# Side-chain swaps in a minibinder against Transporter

The target was Transporter, or possibly one domain of it: MTIVKILELVGSSDNSWDDAVKNALADASKTVKHIVGIDVLGFKAEVADNKIANYKAHVKVAFSVER

The starting minibinder had 94 residues: SNDIYINFRPPEDATVQDFAPPLGILRSFVDDEEIKELLSEMVELVKKGDKKDEKRIEELAEKIKKKLEEEGYPNLHRFFKFLYYNYIRPLLAQ

Computed backbone of the complex, before any changes:
Amino acid sequence: MTIVKILELVGSSDNSWDDAVKNALADASKTVKHIVGIDVLGFKAEVADNKIANYKAHVKVAFSVER
Amino acid sequence: SNDIYINFRPPEDATVQDFAPPLGILRSFVDDEEIKELLSEMVELVKKGDKKDEKRIEELAEKIKKKLEEEGYPNLHRFFKFLYYNYIRPLLAQ
């Protein structure tokens, strides 16, 4: 029987929101195996000097485990 | 199990440009170089959001959709159709 568990993460990137998501997945992959999906809950940004300085992605990463 | 699902909640009052990042995310999960090239072009056109590109975006979408289905990406195929038909195409048509 397979159980799906969730990791909630904030990824970050100086380059783009999609790169922030990739960074969150890369970090999750260090801890868990069998990632099956991702819910992208929102994008945020840090602003400096009226420019985006850092991109943030709030995500839930789904992974499967065997019981 | 070989195919990852993606969910994305659009912002309220979304514009077509808001859908460029989730297309970029989709591109990250395909291995096929032709699909990656098609998605890269679509991302750039969606970032611009220029209505003059509507026909080219449609051509790209039909090619990407077909290839995602043929290459065995059923969840990514479903996610792509969600982005294009529910958001990108209607927003460009306004």

All structures and effects described here came from computational prediction, not measurement, and real binding may differ.

## I25V

This swap in the binder's first helix was predicted to improve binding, and the variant became the incumbent. Binder I25 had rested against D18 and V21 on the target's helix. Valine, one carbon smaller, kept both contacts and added target F43, which binder P22 now reached too. The shorter side chain may have let the helix settle closer to that aromatic ring.

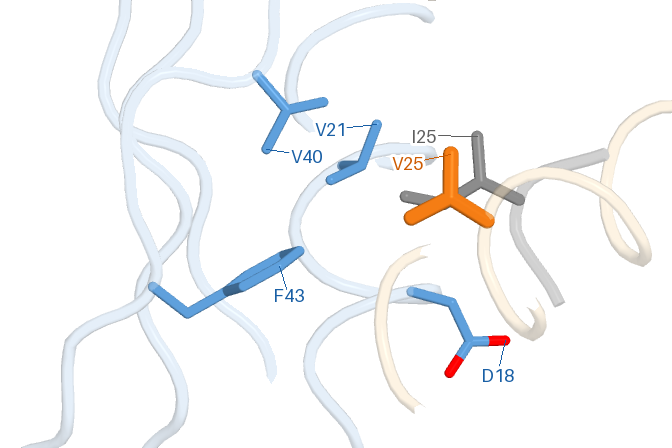
Binder I25V beside target D18, V21, V40 and F43, with the old side chain gray, the new one orange and target residues blue. Throughout, dashed lines are the polar contacts of just the one model drawn; some don't hold up in repeat predictions, and the text doesn't count them.

## R9E + P21L

Computed binding went down with this pair. Binder R9 had made a backbone hydrogen bond with target V40, while binder P21 lay against target W17 and F43. The variant could not be placed reliably, so its contacts were unknown. Proline's compact ring often suits aromatic surfaces, and leucine may have fitted less well, but the charge reversal could also have mattered.

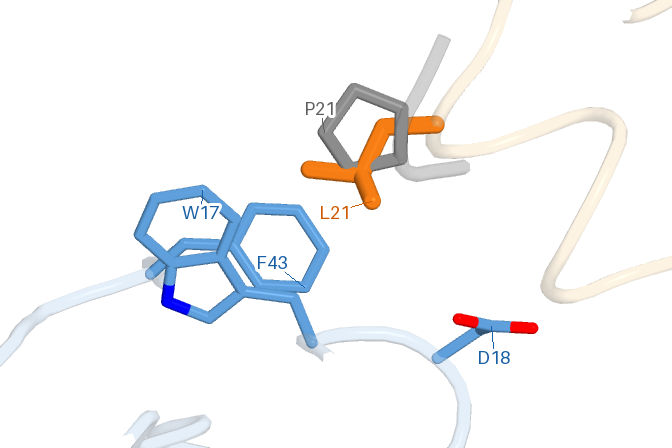
Binder P21L near target W17, D18 and F43.

## V25S + R27N

The calculation strongly disfavored this variant. Binder V25 had touched target D18, V21 and F43, and binder R27 had formed a salt bridge with that same aspartate. No dependable binding geometry emerged. Serine offers little nonpolar surface and asparagine carries no charge, so two kinds of interaction were probably weakened at once.

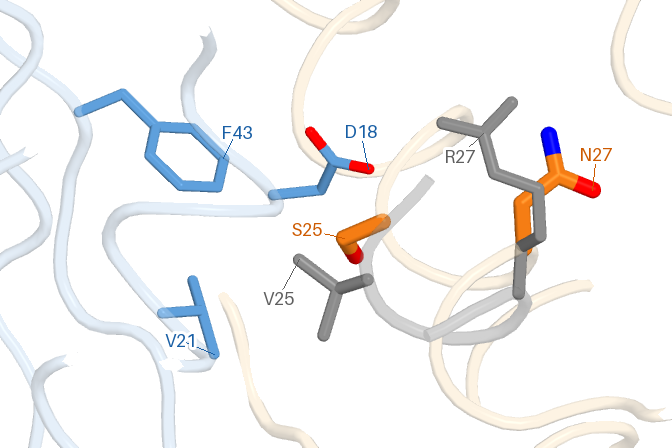
Binder V25S + R27N with target D18, V21 and F43.

## V25I + R27E

These swaps were predicted to impair binding, and the incumbent stayed. The first restored the isoleucine that had already fared worse than valine beside target D18 and V21. The second turned the binder's salt-bridge partner for target D18 into a like charge. Repulsion was plausible, though the variant's placement was too uncertain to show it.

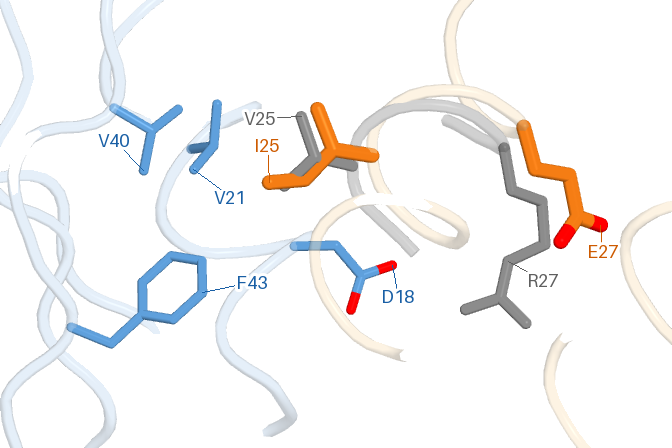
Binder V25I + R27E near target D18, V21, V40 and F43.

## Y5F + F8V

The pair was disfavored by the calculation. Binder Y5, in a strand, had made backbone hydrogen bonds with target V36 and I38 and lain over V36 and G37. Binder F8, in the following loop, had covered target V40 and F43. The new contacts were unresolved. Phenylalanine can form the same backbone bonds as tyrosine, so the lost hydroxyl or the smaller side chain at position 8 seemed likelier causes.

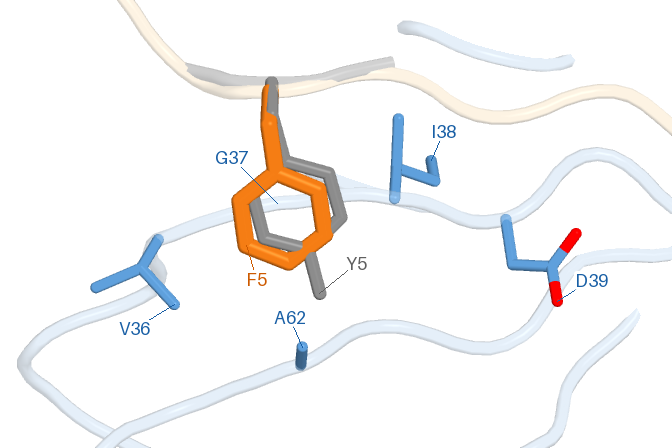
Binder Y5F beside target V36, G37, I38, D39 and A62.

## F8L + P22N

Computed binding fell sharply. Binder F8 and P22 had both met target F43, with F8 also reaching target V40, and the variant found no convincing position. Replacing an aromatic ring with leucine and a proline with polar asparagine may have stripped that hydrophobic patch of two well-shaped partners.

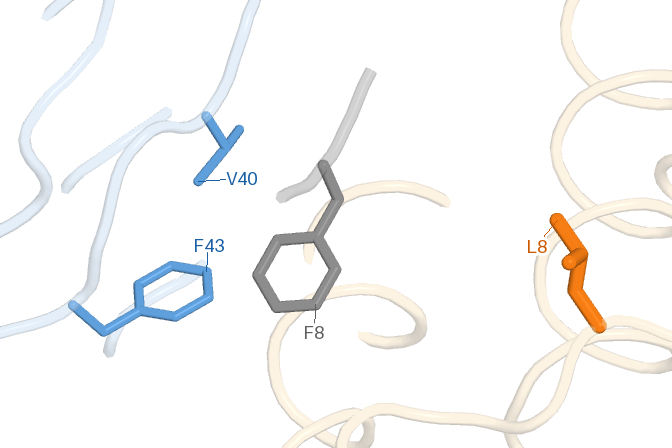
Binder F8L, overlaid on the incumbent's pose, with target V40 and F43.

## I6N + P21T + F29Q

This variant was predicted to impair binding severely. Binder I6 had leaned on target I38, binder P21 on target W17 and F43, and binder F29 on target L25. All three replacements were more polar, and burying polar groups without hydrogen-bond partners is costly. That offered a likely explanation, although no reliable complex was available to confirm it.

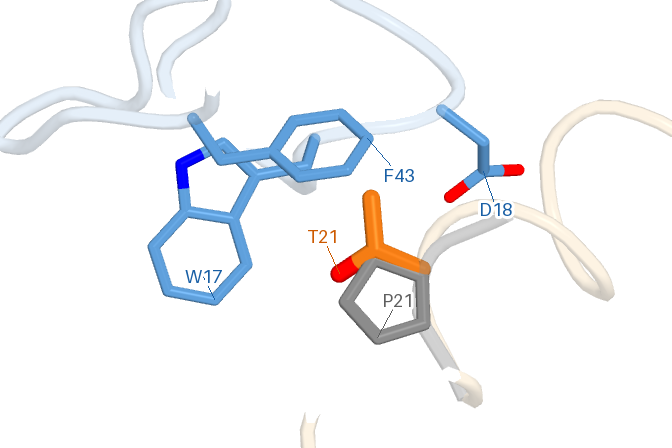
Binder P21T, superimposed on the incumbent's pose, near target W17, D18 and F43.

## I4L + F8A + R9L

The calculation heavily disfavored these loop swaps. Binder I4 had contacted target G37, and binder R9 had bonded through its backbone to target V40. Between them, alanine removed the binder ring that had covered target V40 and F43. That loss was a natural suspect, but with three swaps and an uncertain pose it could not be singled out.

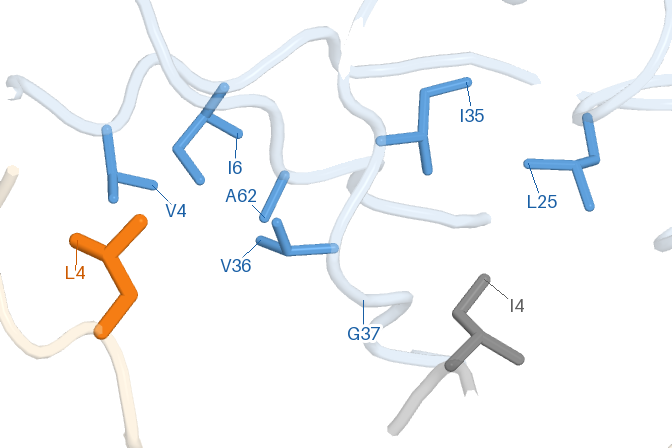
Binder I4L, laid onto the incumbent's pose, with target residues including I35, V36 and G37.

## Y5L + F8H + V25L

Computed binding dropped steeply. Binder Y5 had lain along target V36 and G37, while binder F8 and V25 shared target F43. The variant's interface could not be trusted. Histidine is smaller and more polar than phenylalanine, and leucine differs in shape from both tyrosine and valine, so broadly similar chemistry may not have preserved the fit.

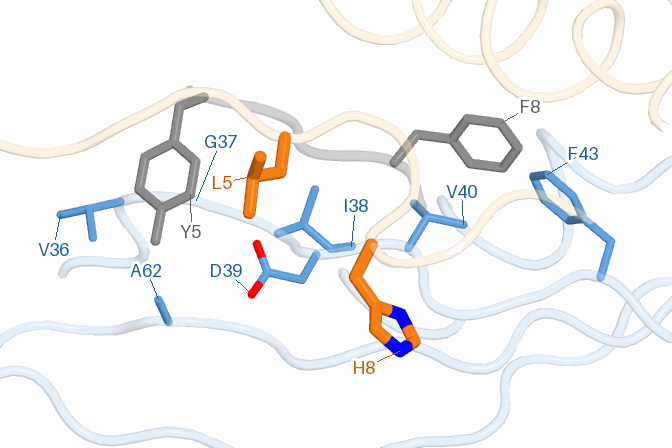
Binder Y5L + F8H, overlaid on the incumbent's pose, along target V36 to V40, F43 and A62.

## I4Y + I6F

Together, these swaps were predicted to impair binding greatly. The binder's two isoleucines had sat against target G37 and I38, respectively, and no credible arrangement was found without them. Aromatic rings may have been too bulky where the binder's strand ran alongside the target's.

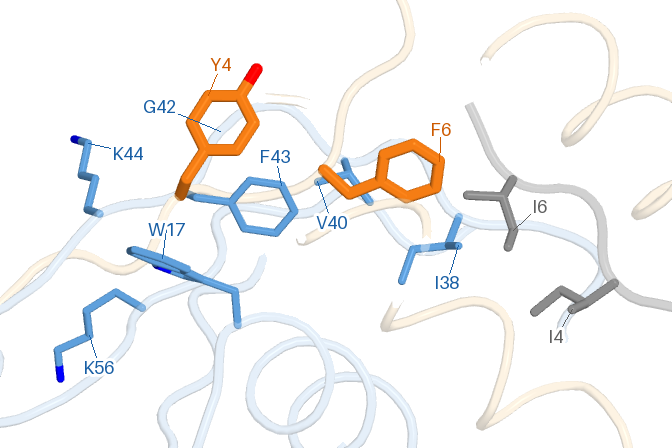
Binder I4Y + I6F, set on the incumbent's pose, with target residues including W17, I38, V40 and F43.

## P22Y + G24K

This variant was disfavored, leaving I25V as the only swap retained so far. Binder P22 had touched target F43, while binder G24 only grazed target D18. In principle tyrosine could stack on the ring and lysine could pair with the acid, but the modelled placement was too doubtful to support either idea.

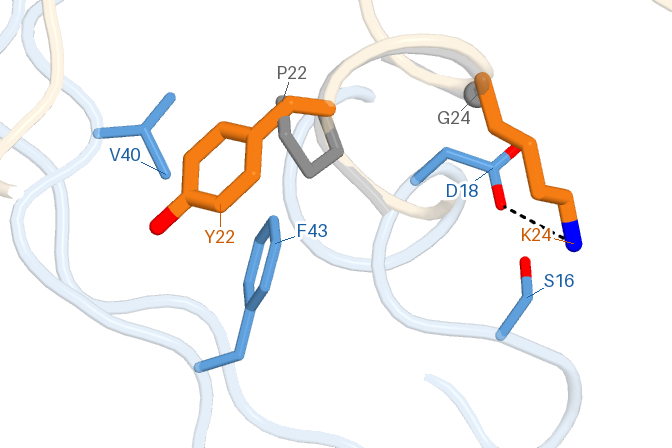
Binder P22Y + G24K near target S16, D18, V40 and F43.

## S28I + F29M

Computed binding went up markedly, and both swaps entered the incumbent. Binder S28 had made no consistent contact, whereas isoleucine pressed against target D18 and K22. Binder M29 took over the phenylalanine's contact with target L25. The gain came despite losing the backbone bond from binder R9 to target V40 and the contact between binder V25 and target F43.

Charged residues have nonpolar carbons in their side chains, and isoleucine probably made use of these. Its contribution could not be separated from that of the flexible methionine.

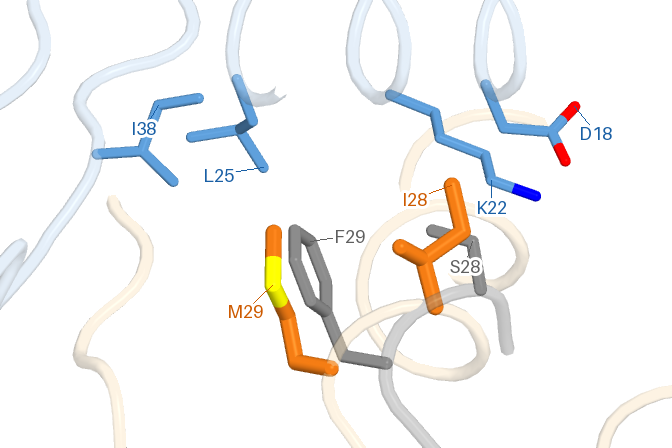
Binder S28I + F29M with target D18, K22, L25 and I38.

## I4P + F8Y + R9Q

The calculation favored this variant, which became the incumbent. Binder Y8 kept an aromatic ring on target V40 and F43, and binder Q9, like the arginine before it, only brushed V40. Binder P4 touched target V36 and G37 more lightly than isoleucine had, but neighboring Y5 gained contacts with target I38 and A62. Binder M29 meanwhile eased away from target L25. Proline may have stiffened the loop and helped seat the strand, though no swap was tested alone.

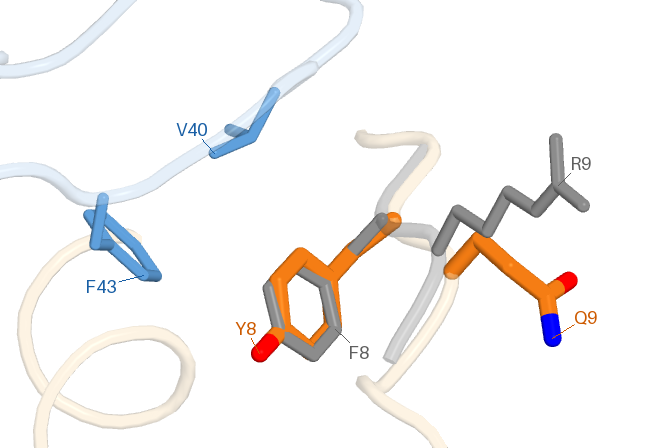
Binder F8Y + R9Q beside target V40 and F43.

## I6V + V25L + M29I

A large fall in computed binding followed these swaps. Binder I6 had met target I38, binder V25 had met target D18 and V21, and binder M29 had skimmed target L25 and I38. The variant had no well-defined position. All three sites remained hydrophobic, suggesting that size and branching mattered. Both variants with V25L had now fared badly, each alongside other swaps.

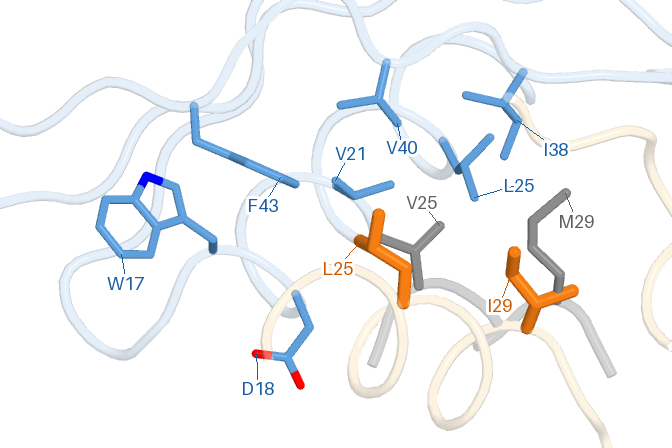
Binder V25L + M29I among target residues including D18, V21, L25 and I38.

## D3N + P4I + I28S

This combination was strongly disfavored by the calculation. Binder N3 and I4 made only glancing contacts around target V36. Binder S28 kept target K22 but lost D18, and binder Y5 lost its packing against target I38 and A62.

Several interactions returned: binder Q9 bonded to the backbone of target V40, binder V25 reached target F43, and binder R27 formed its salt bridge with target D18. Apparently these did not compensate for the packing lost at binder positions 5 and 28.

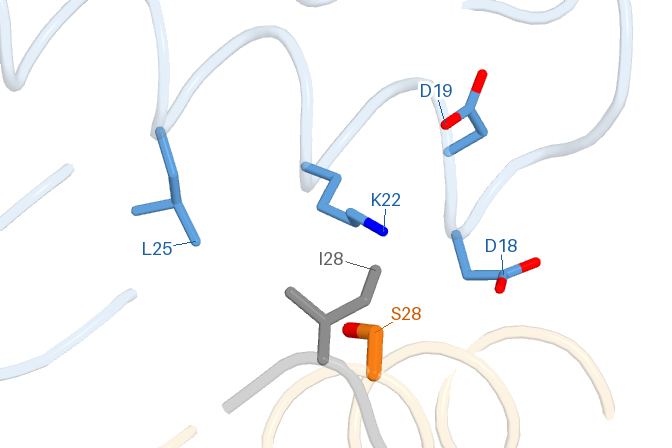
Binder I28S near target D18, D19, K22 and L25.

## P4L + G24S + I28S

Computed binding went down substantially. Binder L4 gained packing against target I35 and V36, and binder S24 against target D18. Binder Q9 and V25 also re-engaged target V40 and F43, respectively. However, binder position 28 again lost target D18, and binder Y5 lost its packing with target I38. Which contacts formed seemed to matter more than how many.

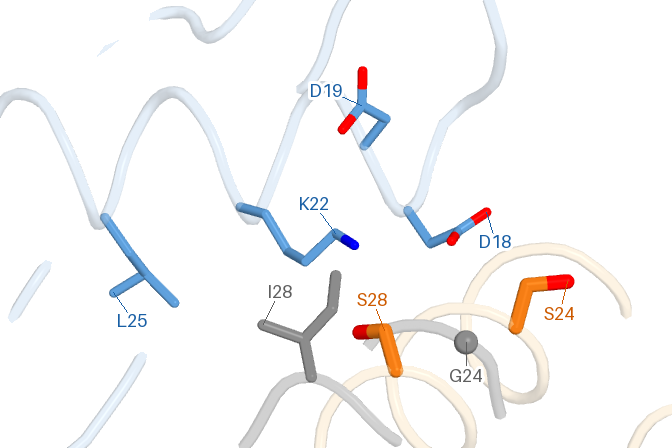
Binder G24S + I28S with target D18, D19, K22 and L25.

## I6V + I28M

These swaps were predicted to impair binding considerably. Valine shortened the binder side chain that had rested on target I38, and methionine replaced the branched one lying against target D18 and K22. The new contacts could not be established. Reduced reach on the strand, extra flexibility on the helix, or both may have loosened the fit.

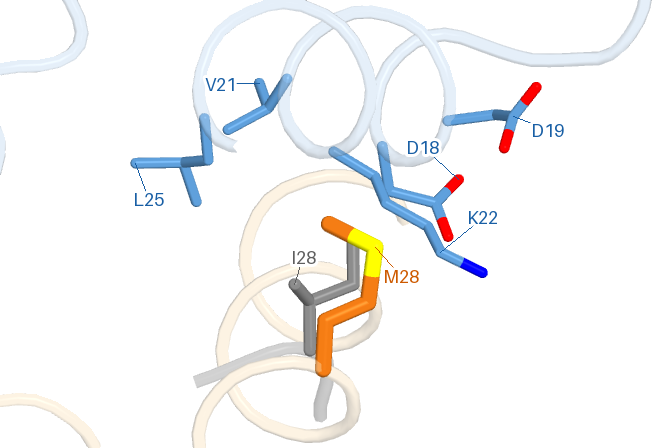
Binder I28M, overlaid on the incumbent's pose, with target D18, D19, V21, K22 and L25.

## I28S + A93S

The calculation disfavored this pair by a wide margin. Binder A93, in the fourth helix, had no persistent contact with the target, so losing binder I28 from target D18 and K22 was the likelier cause, although the variant could not be positioned with confidence. All three variants carrying I28S had done much worse than the incumbent, whatever accompanied it.

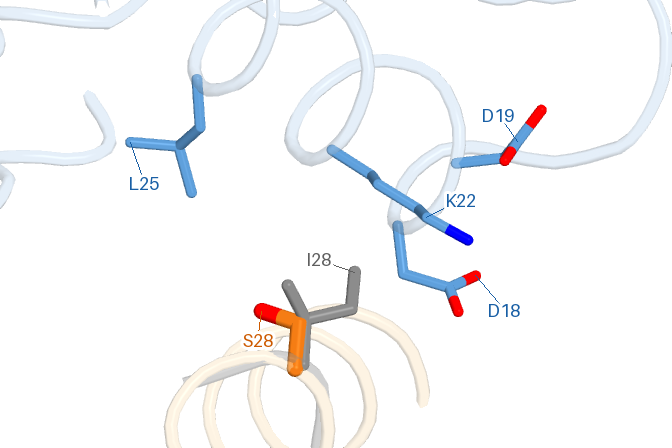
Binder I28S, laid onto the incumbent's pose, near target D18, D19, K22 and L25.

## N7T + F82Y

This variant was predicted to improve binding and replaced the incumbent. Binder T7 kept the asparagine's backbone hydrogen bonds with target I38 and V40 and its hydrogen bond to D39, while losing the packing against D39. Binder position 82 made no regular target contact before or after. The contacts did not explain the gain. Threonine's preference for strands may have helped, as might an effect of Y82 within the binder.

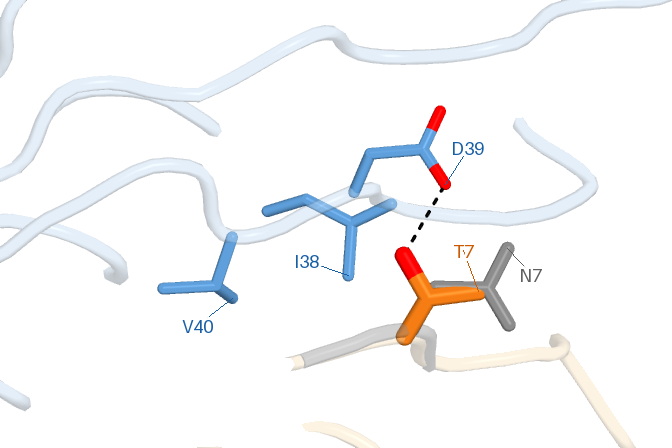
Binder N7T beside target I38, D39 and V40.

## The final design and what the target wants

The best design carried I4P + N7T + F8Y + R9Q + I25V + S28I + F29M + F82Y. Its computed binding was far better than the starting design's, and its interface was predicted with confidence.

Final sequence: SNDPYITYQPPEDATVQDFAPPLGVLRIMVDDEEIKELLSEMVELVKKGDKKDEKRIEELAEKIKKKLEEEGYPNLHRFFKYLYYNYIRPLLAQ

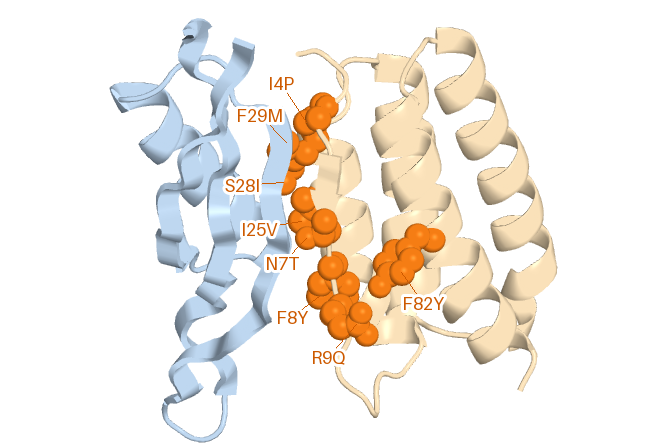
The final complex, with the target pale blue, the binder pale orange and side chains changed from the start as orange spheres.

The predictions favored a binder that paired a strand with target V36 to V40 and laid a helix against the target's helix. On the strand, binder Y5 and T7 supplied the backbone hydrogen bonds, with T7 also bonding to target D39. The ring of binder Y5 covered target V36, G37 and A62, and the branched binder I6 met target I38. At binder position 8, the favored designs kept phenylalanine or tyrosine over target V40 and F43.

On the helix, the predictions favored compact nonpolar side chains: binder P21 against target W17 and F43, binder P22 against F43, and binder V25 against target D18 and V21. Further along, they favored binder I28 across target D18 and K22, together with binder M29 at target L25.

The calculation disfavored variants that put polar residues at these packing sites, shrank the ring at binder position 8, or replaced binder I6, I28 or either helix proline. Regaining a salt bridge or a backbone bond did not offset lost packing. Only I25V was tested alone, so the other preferences rested on swaps made in combination.